Nanobody variants against ribosomal protein bS6

The nanobody covered an exposed β-sheet face and a neighbouring loop of bacterial small ribosomal subunit protein bS6, a surface that mixes aromatic and aliphatic side chains with charged ones. All structures and binding effects described here were computed, not measured.

The target sequence was: MQNSSYEVVFIVKPDAAEETLKGILQKVRDTIGGLKGEVAGADEWGKRQFAYLIRNYQDGYYFLVTFSGAPSVPKEVERTLRLNENVLRYQTVRIIREKSAAATRESQEVKSV

The starting nanobody was: QVQLVESGGGVVQAGGSLRLSCAASGSISYIIVMAWYRQAPGNVRRLVAAIEVIFGGINYEDSVRGRFTISRDNAENTVSLQMNSLKPEDTAIYYCNVEYYSYRSGRIVDSWGQGTQVTVSS

Here is the predicted structure of the unmutated complex.
């Protein structure tokens, strides 16, 4: 099975309790591990003010999770985040460059053949 | 450290147009926001327009909405500000601002351009 590297950035409501924040992060880790993926890194960027309101919030907690696995892994991670009412936004990208031990994109030679 | 190069400022008559451009280069990990701010003499620097790069949201100061358009070129890490229907009160130094996650420092930081003068004459 060919594994790819991914990053997901997600934002959590600013009024979420610390245990809720850690629970969301743990659930993301568990989702990745349950699909035989591997978490390469998890960074808490902290609370950040937005340049505009997101669902009437002026700020939120930003998280970056870097992981690898089959293509089903990022789909299930996004489903997990979409279903959590405390998650304001999320975005996943595939990495093939030297970002957190993973490339920004998978090798183009493999993909273009 | 991210370096920002601004261009496109100048002098224009009221009702005219200008296009500002800002290119970001250097050790950029993840760009989060690209924005334009302005500072008129005797005033604080204020947000004019911003793009949330990851999520795509766009915000404008109320006084420029409908007249200014912010845009970015993903391939070149460039943000532009198209300024139409310019008024004398738009006269200011315009600054490019980029917020990004620095893998090296492990936190969100920002960088500022040196500023470009926009002068709108009556």
């Amino acid at each position: 099975m060919q594994n790819s590297s991914y990053e997901v950035v997600f934002i959590v409501k600013p009024d979420a309790a610390e245990e809720t924040l850690k629970g969301i992060l743990q659930k993301v880790r568990d989702t990745i591990g349950g699909l035989k993926g591997e978490v390469a890194g998890a960074d808490e960027w902290g609370k950040r003010q937005f340049a505009y309101l997101i669902r009437n919030y002026q700020d939120g907690y930003y998280f970056l999770v870097t992981f690898s696995g089959a293509p089903s892994v990022p789909k299930e991670v996004e489903r997990t985040l979409r279903l959590n009412e405390n998650v304001l936004r999320y975005q996943t990208v595939r990495i093939i460059r030297e970002k957190s031990a993973a490339a920004t994109r998978e090798s183009q030679e493999v993909k273009s053949v | 450290q991210v370096q920002l190069v601004e261009s496109g400022g100048g002098v224009v008559q009221a009702g005219g147009s200008l296009r500002l451009s800002c290119a970001a280069s250097g050790s950029i990990s993840y760009i989060i926001v690209m924005a334009w701010y302005r500072q008129a003499p005797g005033n604080v620097r204020r947000l004019v327009a911003a793009i949330e790069v990851i999520f795509g949201g766009i915000n404008y100061e109320d006084s420029v909405r409908g007249r200014f358009t912010i845009s970015r070129d993903n391939a070149e890490n460039t943000v532009s500000l198209q300024m139409n229907s310019l008024k004398p009160e738009d006269t200011a130094i315009y600054y490019c601002n980029v917020e990004y996650y620095s893998y090296r420092s492990g936190r969100i930081v920002d960088s500022w351009g040196q500023g470009t003068q926009v002068t709108v004459s009556s």

Numbering is sequential along each chain, not by an antibody scheme. At the start, nanobody Tyr30, Ile32, Tyr101 and Ile108 surrounded target Trp45, nanobody Ile54 and Phe55 lay against target Val9, and nanobody Glu52 and Glu99 formed salt bridges with target Arg48. Each variant changed the best nanobody so far, the working design.

The first variant, p.Tyr30Gln + p.Ile32Asp, altered CDR1. Both old residues touched target Trp45, and the tyrosine also met target Leu64 and hydrogen-bonded to target Glu7. The pair was predicted to be unfavorable for binding. No reliable pose emerged, but polar replacements probably covered the tryptophan poorly.

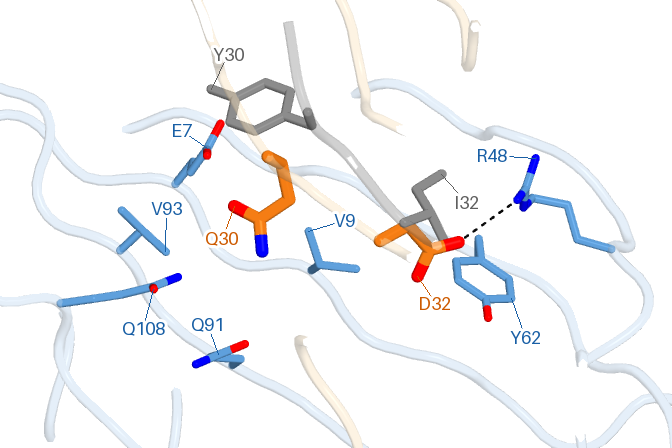
The changes p.Tyr30Gln + p.Ile32Asp, with old side chains gray, new ones orange, and target residues including Glu7, Arg48 and Tyr62 blue. These views use one predicted model apiece and draw its polar contacts as dashes; only those that persist from model to model count as bonds in the text.

Also in CDR1, p.Ile28Leu + p.Ser29Val replaced residues without steady target contacts. Versus the working design, this was predicted to bind better, and it was kept. Leu28 only grazed target Glu106 and Val29 stayed free, but the pose shifted: nanobody Tyr103 met target Leu64, while nanobody Glu52 lost its salt bridge. The benefit may have come indirectly, through loop shape.

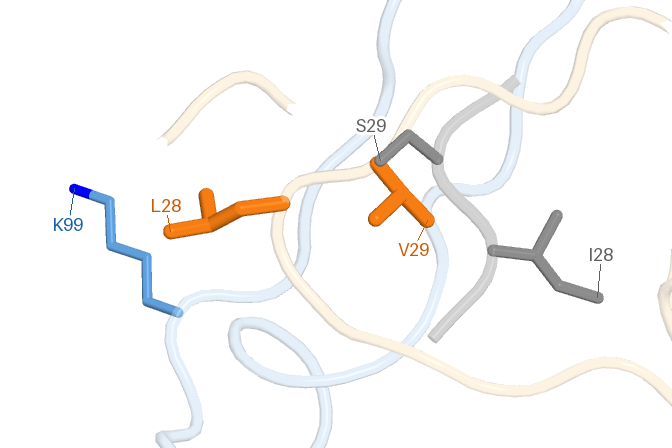
The changes p.Ile28Leu + p.Ser29Val, with target Lys99.

In p.Ile58Ala + p.Tyr101Ala, the CDR2 isoleucine had brushed target Tyr52, while the CDR3 tyrosine had lain against target Trp45 and hydrogen-bonded to target Asp43. Taken together, the changes appeared to disfavor modelled binding. The pose was uncertain, and losing the aromatic ring was a plausible cause.

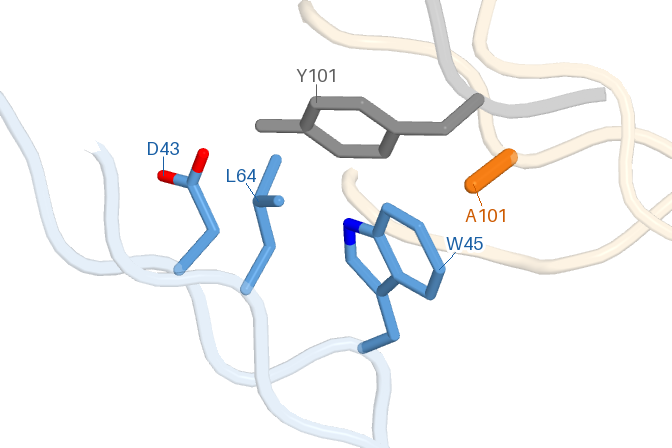
The change p.Tyr101Ala, with target Asp43, Trp45 and Leu64.

Next, p.Ser27Gln + p.Tyr101Glu replaced that tyrosine and a CDR1 serine that grazed target Glu106. This was predicted to be strongly unfavorable for binding. The nanobody could not be placed reliably, though a carboxylate near target Asp43 may have been repelled.

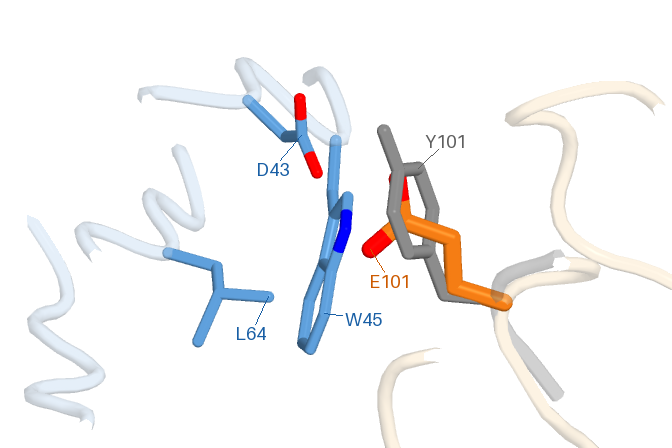
The change p.Tyr101Glu, with target Asp43, Trp45 and Leu64.

In CDR2, p.Ile54Lys + p.Gly57Asp replaced an isoleucine touching target Val9 and Trp45, its backbone hydrogen-bonded to target Gln91, and a glycine skimming target Tyr52. Against the working design, predicted binding was far worse. No dependable pose resulted; a charge probably suited the isoleucine's nonpolar site badly.

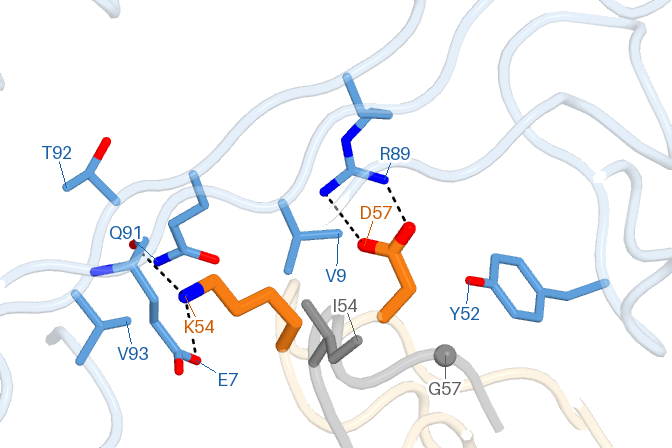
The changes p.Ile54Lys + p.Gly57Asp, with target Val9, Tyr52 and Gln91.

The variant p.Phe55Ile + p.Tyr101Glu removed the CDR3 tyrosine along with a CDR2 ring nestled among target Val9, Ile11, Arg89, Tyr90 and Gln91. The pair appeared to disfavor computed binding strongly. The pose was unresolved, and since Glu101 had already featured in a large loss, the cost of Ile55 remained unknown.

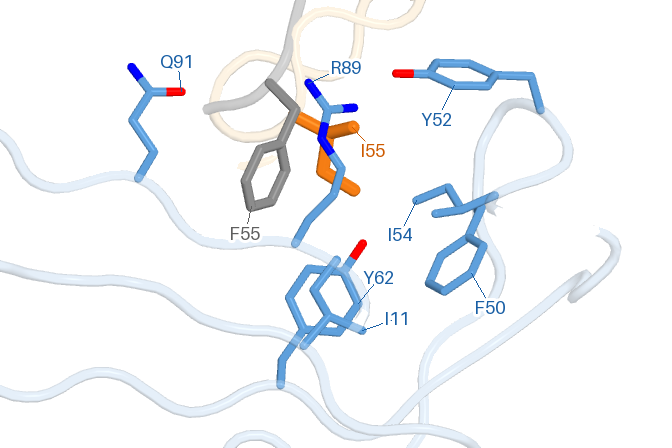
The change p.Phe55Ile laid onto the earlier pose, with target Ile11, Arg89 and Gln91.

In CDR3, p.Glu99Ala + p.Ser105Glu replaced the glutamate paired with target Arg48 and a serine with no lasting contact. This was predicted to be favorable for binding and was carried forward. Ala99 scarcely reached the arginine, and Glu105 stayed free. In the shifted pose, nanobody Ile32, framework Leu47 and Asn59 met target Tyr62, Ala51 and Tyr52 respectively, while nanobody Tyr101 left target Asp43 and nanobody Tyr103 left target Leu64. The new packing may have outweighed the lost contacts.

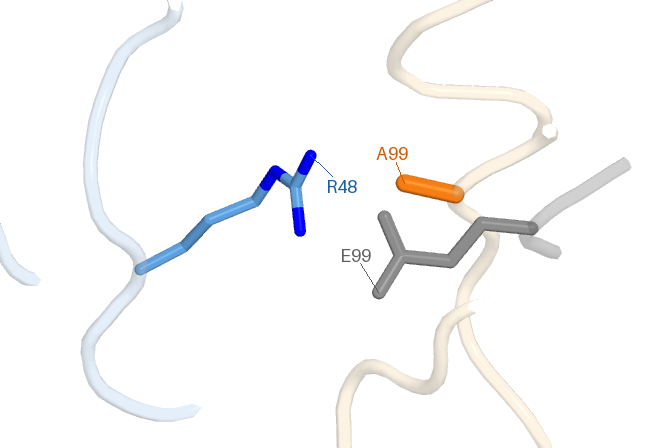
The change p.Glu99Ala, with target Arg48.

With p.Ile32Asn + p.Ile108Val, both old residues had touched target Trp45 and Tyr62, and Ile108 in CDR3 also met target Arg48. Versus the working design, the variant was expected to bind far worse. It gave no trustworthy pose, but less hydrocarbon against those rings was a likely reason.

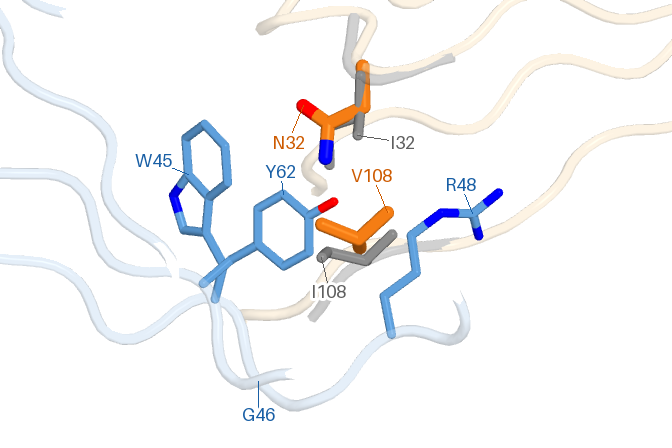
The changes p.Ile32Asn + p.Ile108Val laid onto the earlier pose, with target Trp45, Arg48 and Tyr62.

Then p.Val33Asn + p.Arg104Ser replaced a CDR1 valine grazing target Arg48 and a CDR3 arginine without a steady partner. The pair appeared neutral for predicted binding and was not kept. Contacts were essentially unchanged, which probably explained the result.

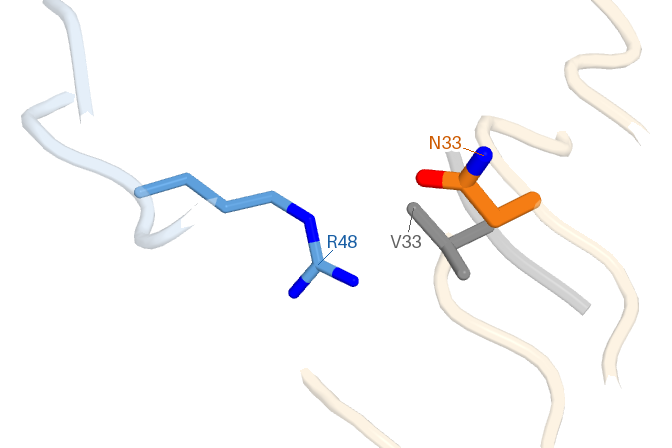
The change p.Val33Asn, with target Arg48.

The variant p.Val33Asn + p.Gly56Lys changed the same valine and a CDR2 glycine that made no regular contact. It was predicted to be favorable for binding and became the working design. The pose shifted, with Asn33 brushing target Arg48 and Ala51, and Lys56 brushing target Gln91. The previous variant pointed toward the lysine without isolating it, and such light contacts explained little.

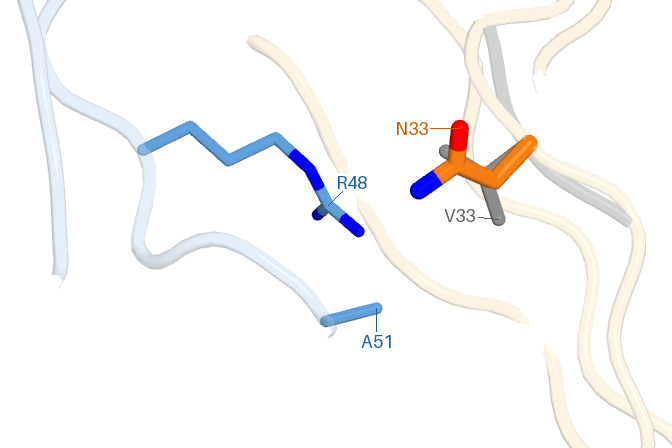
The change p.Val33Asn, with the old nanobody laid onto the new pose beside target Arg48 and Ala51.

In CDR3, p.Tyr101Ser + p.Asp110Tyr replaced the ring against target Trp45 and an aspartate that now formed a salt bridge with target Arg48. Relative to the working design, computed binding was far worse. No clear pose emerged; losing either interaction could have contributed.

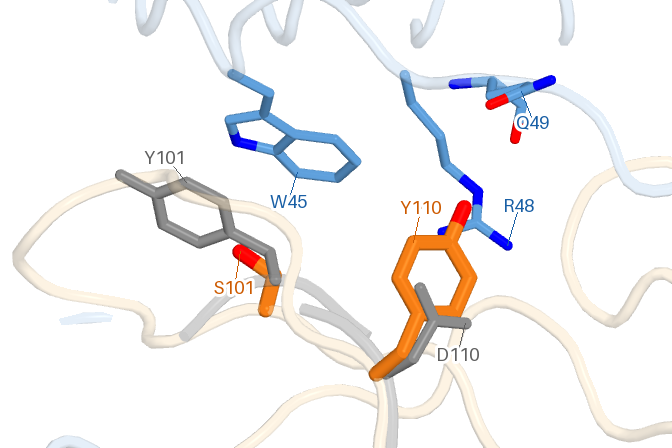
The changes p.Tyr101Ser + p.Asp110Tyr laid onto the earlier pose, with target Trp45, Arg48 and Gln49.

Next, p.Tyr101Leu + p.Ile108Asp altered two neighbours of target Trp45, the isoleucine also touching target Arg48 and Tyr62. Together they appeared to disfavor modelled binding strongly. Placement was unreliable, but burying a carboxylate beside aromatic rings was probably costly despite the nearby arginine.

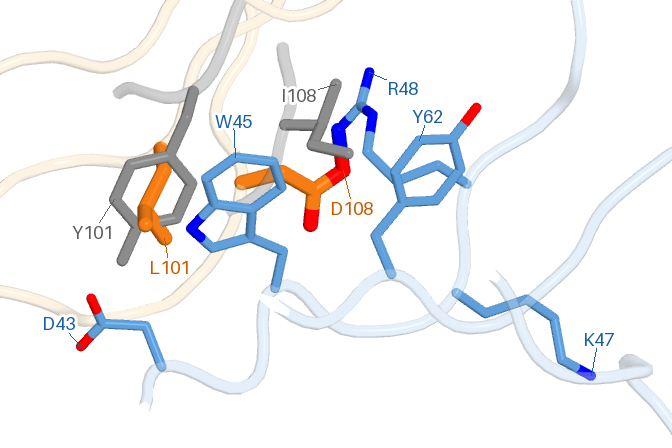
The changes p.Tyr101Leu + p.Ile108Asp, with target Trp45, Arg48 and Tyr62.

In p.Ala50Ser + p.Asp110Pro, the CDR2 alanine had skimmed target Tyr52 and the aspartate had paired with target Arg48. This was predicted to be highly unfavorable for binding. Ser50 grazed target Ala51 and Tyr52, nanobody Ile32 met target Arg48 in a shifted pose, and Pro110 held no contact. The lost salt bridge or proline's backbone constraint may have been responsible.

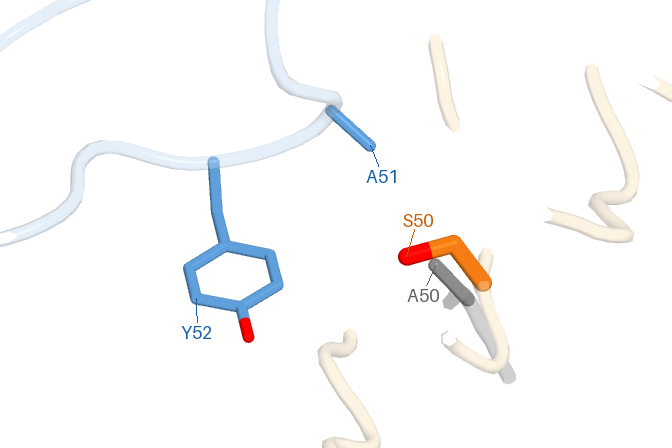
The change p.Ala50Ser, with target Ala51 and Tyr52.

The CDR3 variant p.Tyr103His + p.Ile108Tyr replaced a tyrosine brushing target Glu109 and the isoleucine among target Trp45, Arg48 and Tyr62. Versus the working design, it was predicted to bind far worse. His103 grazed target Asp43, and Tyr108 kept only the arginine contact, suggesting that its ring fitted the site poorly.

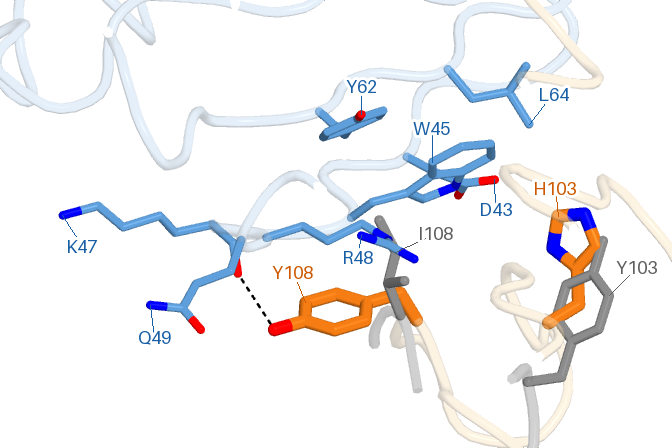
The changes p.Tyr103His + p.Ile108Tyr, with target Asp43, Trp45, Arg48 and Tyr62.

Then p.Ile32Arg + p.Ile108Tyr replaced two isoleucines resting on target Trp45. As a pair, they appeared to disfavor computed binding strongly. The pose was undetermined; crowding, or added positive charge near target Arg48, may have interfered.

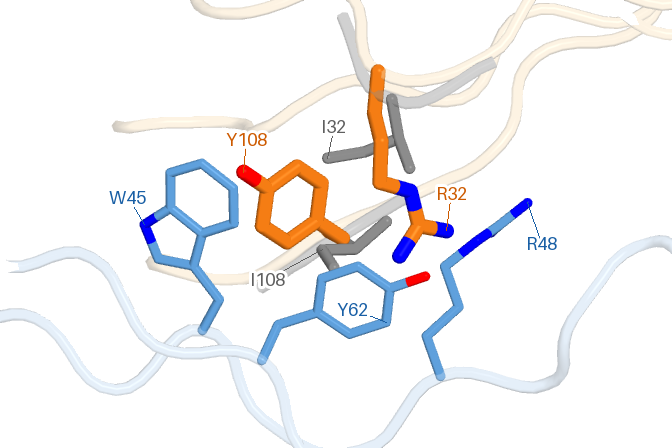
The changes p.Ile32Arg + p.Ile108Tyr laid onto the earlier pose, with target Trp45, Arg48 and Tyr62.

With p.Tyr101Val + p.Arg104Leu, the tyrosine had touched target Trp45 and the arginine had no steady partner. The pair was predicted to be unfavorable for binding. Val101 still met the tryptophan and Leu104 stayed free, but the pose moved, parting nanobody Tyr30 from target Leu64 and nanobody Ile54 from target Trp45. That looser packing was a possible cause.

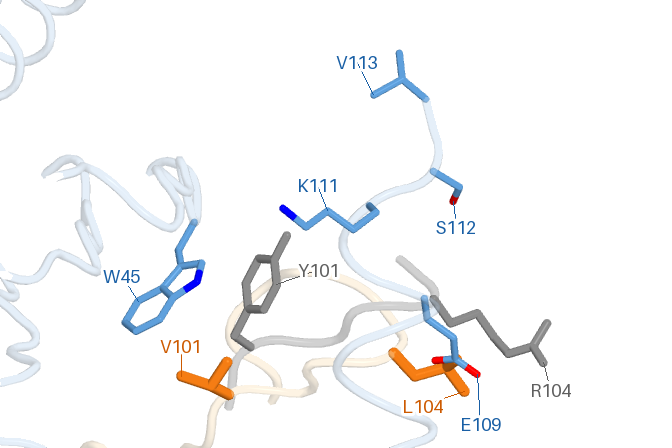
The changes p.Tyr101Val + p.Arg104Leu, with target Trp45 and Glu109.

In CDR3, p.Ala99Gly + p.Arg107Trp replaced residues lightly touching target Arg48 and Trp45 respectively. Against the working design, predicted binding was worse. Both contacts stayed light. As the pose shifted, nanobody Asn33 gained a hydrogen bond to target Arg48, but nanobody Phe55 left target Val9, perhaps a poor exchange.

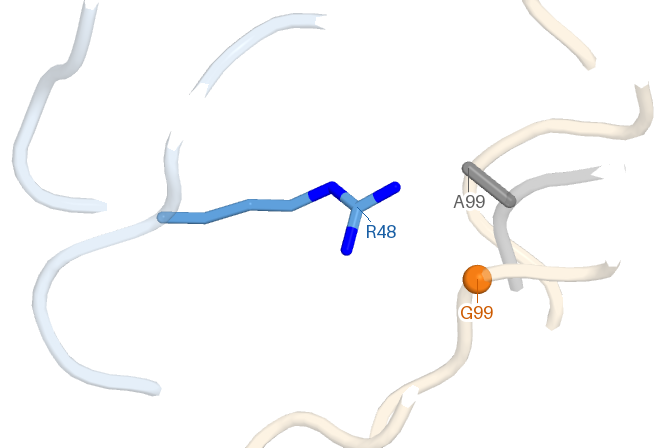
The change p.Ala99Gly, with target Arg48.

The variant p.Tyr101Phe + p.Ile108Tyr again changed two residues lying against target Trp45. Taken together, they appeared to disfavor modelled binding. Both new rings met the tryptophan, and Tyr108 touched target Arg48 and hydrogen-bonded to the backbone of target Gly46. However, it missed target Tyr62, and nanobody Ile54 slid off the tryptophan, losses that may have outweighed the new bond.

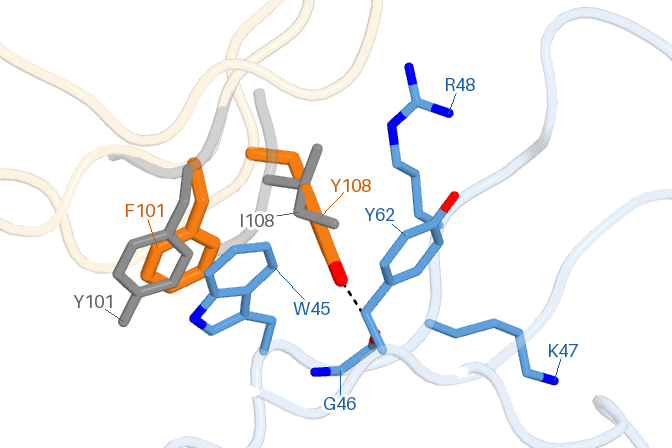
The changes p.Tyr101Phe + p.Ile108Tyr, with target Trp45, Gly46, Arg48 and Tyr62.

In p.Glu52Tyr + p.Arg107Ile, the CDR2 glutamate had hydrogen-bonded to target Tyr52 and formed a salt bridge with target Arg89, while nanobody Arg107 grazed target Trp45. This was predicted to be strongly unfavorable for binding. In a shifted pose, the new tyrosine lay against target Tyr52 and hydrogen-bonded to the backbone of target Ala51, and Ile107 remained marginal. Losing the salt bridge was a likely cost.

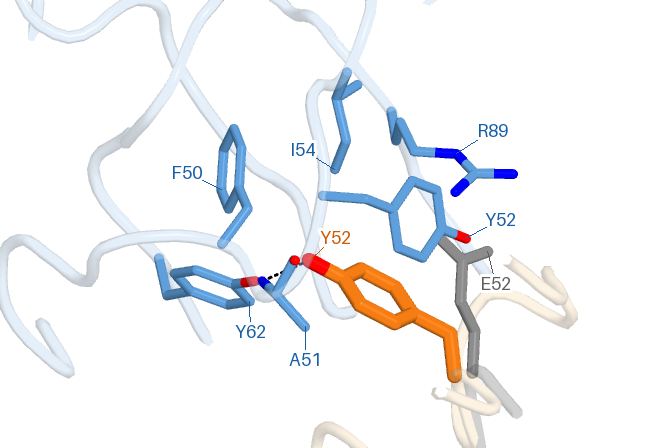
The change p.Glu52Tyr, with target Ala51, Tyr52 and Arg89.

The best design overall carried p.Ile28Leu + p.Ser29Val + p.Val33Asn + p.Gly56Lys + p.Glu99Ala + p.Ser105Glu. It was predicted to bind far better than the start, with moderate confidence in its interface.

Its sequence was: QVQLVESGGGVVQAGGSLRLSCAASGSLVYIINMAWYRQAPGNVRRLVAAIEVIFKGINYEDSVRGRFTISRDNAENTVSLQMNSLKPEDTAIYYCNVAYYSYREGRIVDSWGQGTQVTVSS

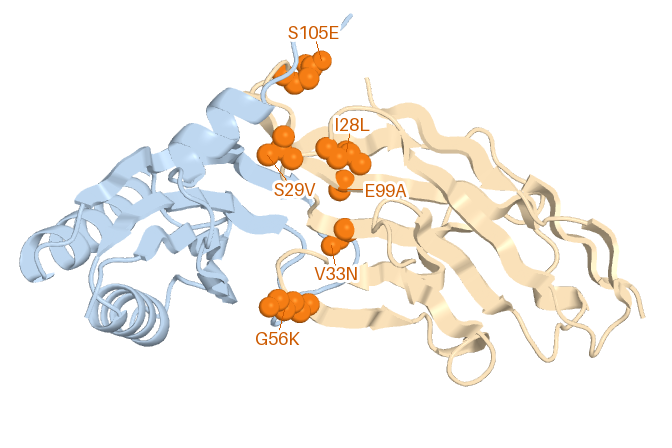
The final complex, with the target pale blue, the nanobody pale orange and side chains differing from the start as orange spheres.

The predictions favored a binder that surrounded target Trp45 with tyrosines at 30 and 101 and isoleucines at 32, 54 and 108, and that set Phe55 against target Val9 and Ile11. They also favored acidic residues at binder positions 52 and 110, facing target Arg89 and Arg48, while binder Leu47 and Asn59 covered the target loop at Ala51 and Tyr52. Gains came mostly from peripheral changes accompanied by shifts in pose, and the salt bridge from binder position 99 was dispensable. Because changes came in pairs, these preferences remained inferences, but the predictions argued against small or charged residues in the nonpolar centre, tyrosine at 108, and removing the acids at 52 or 110.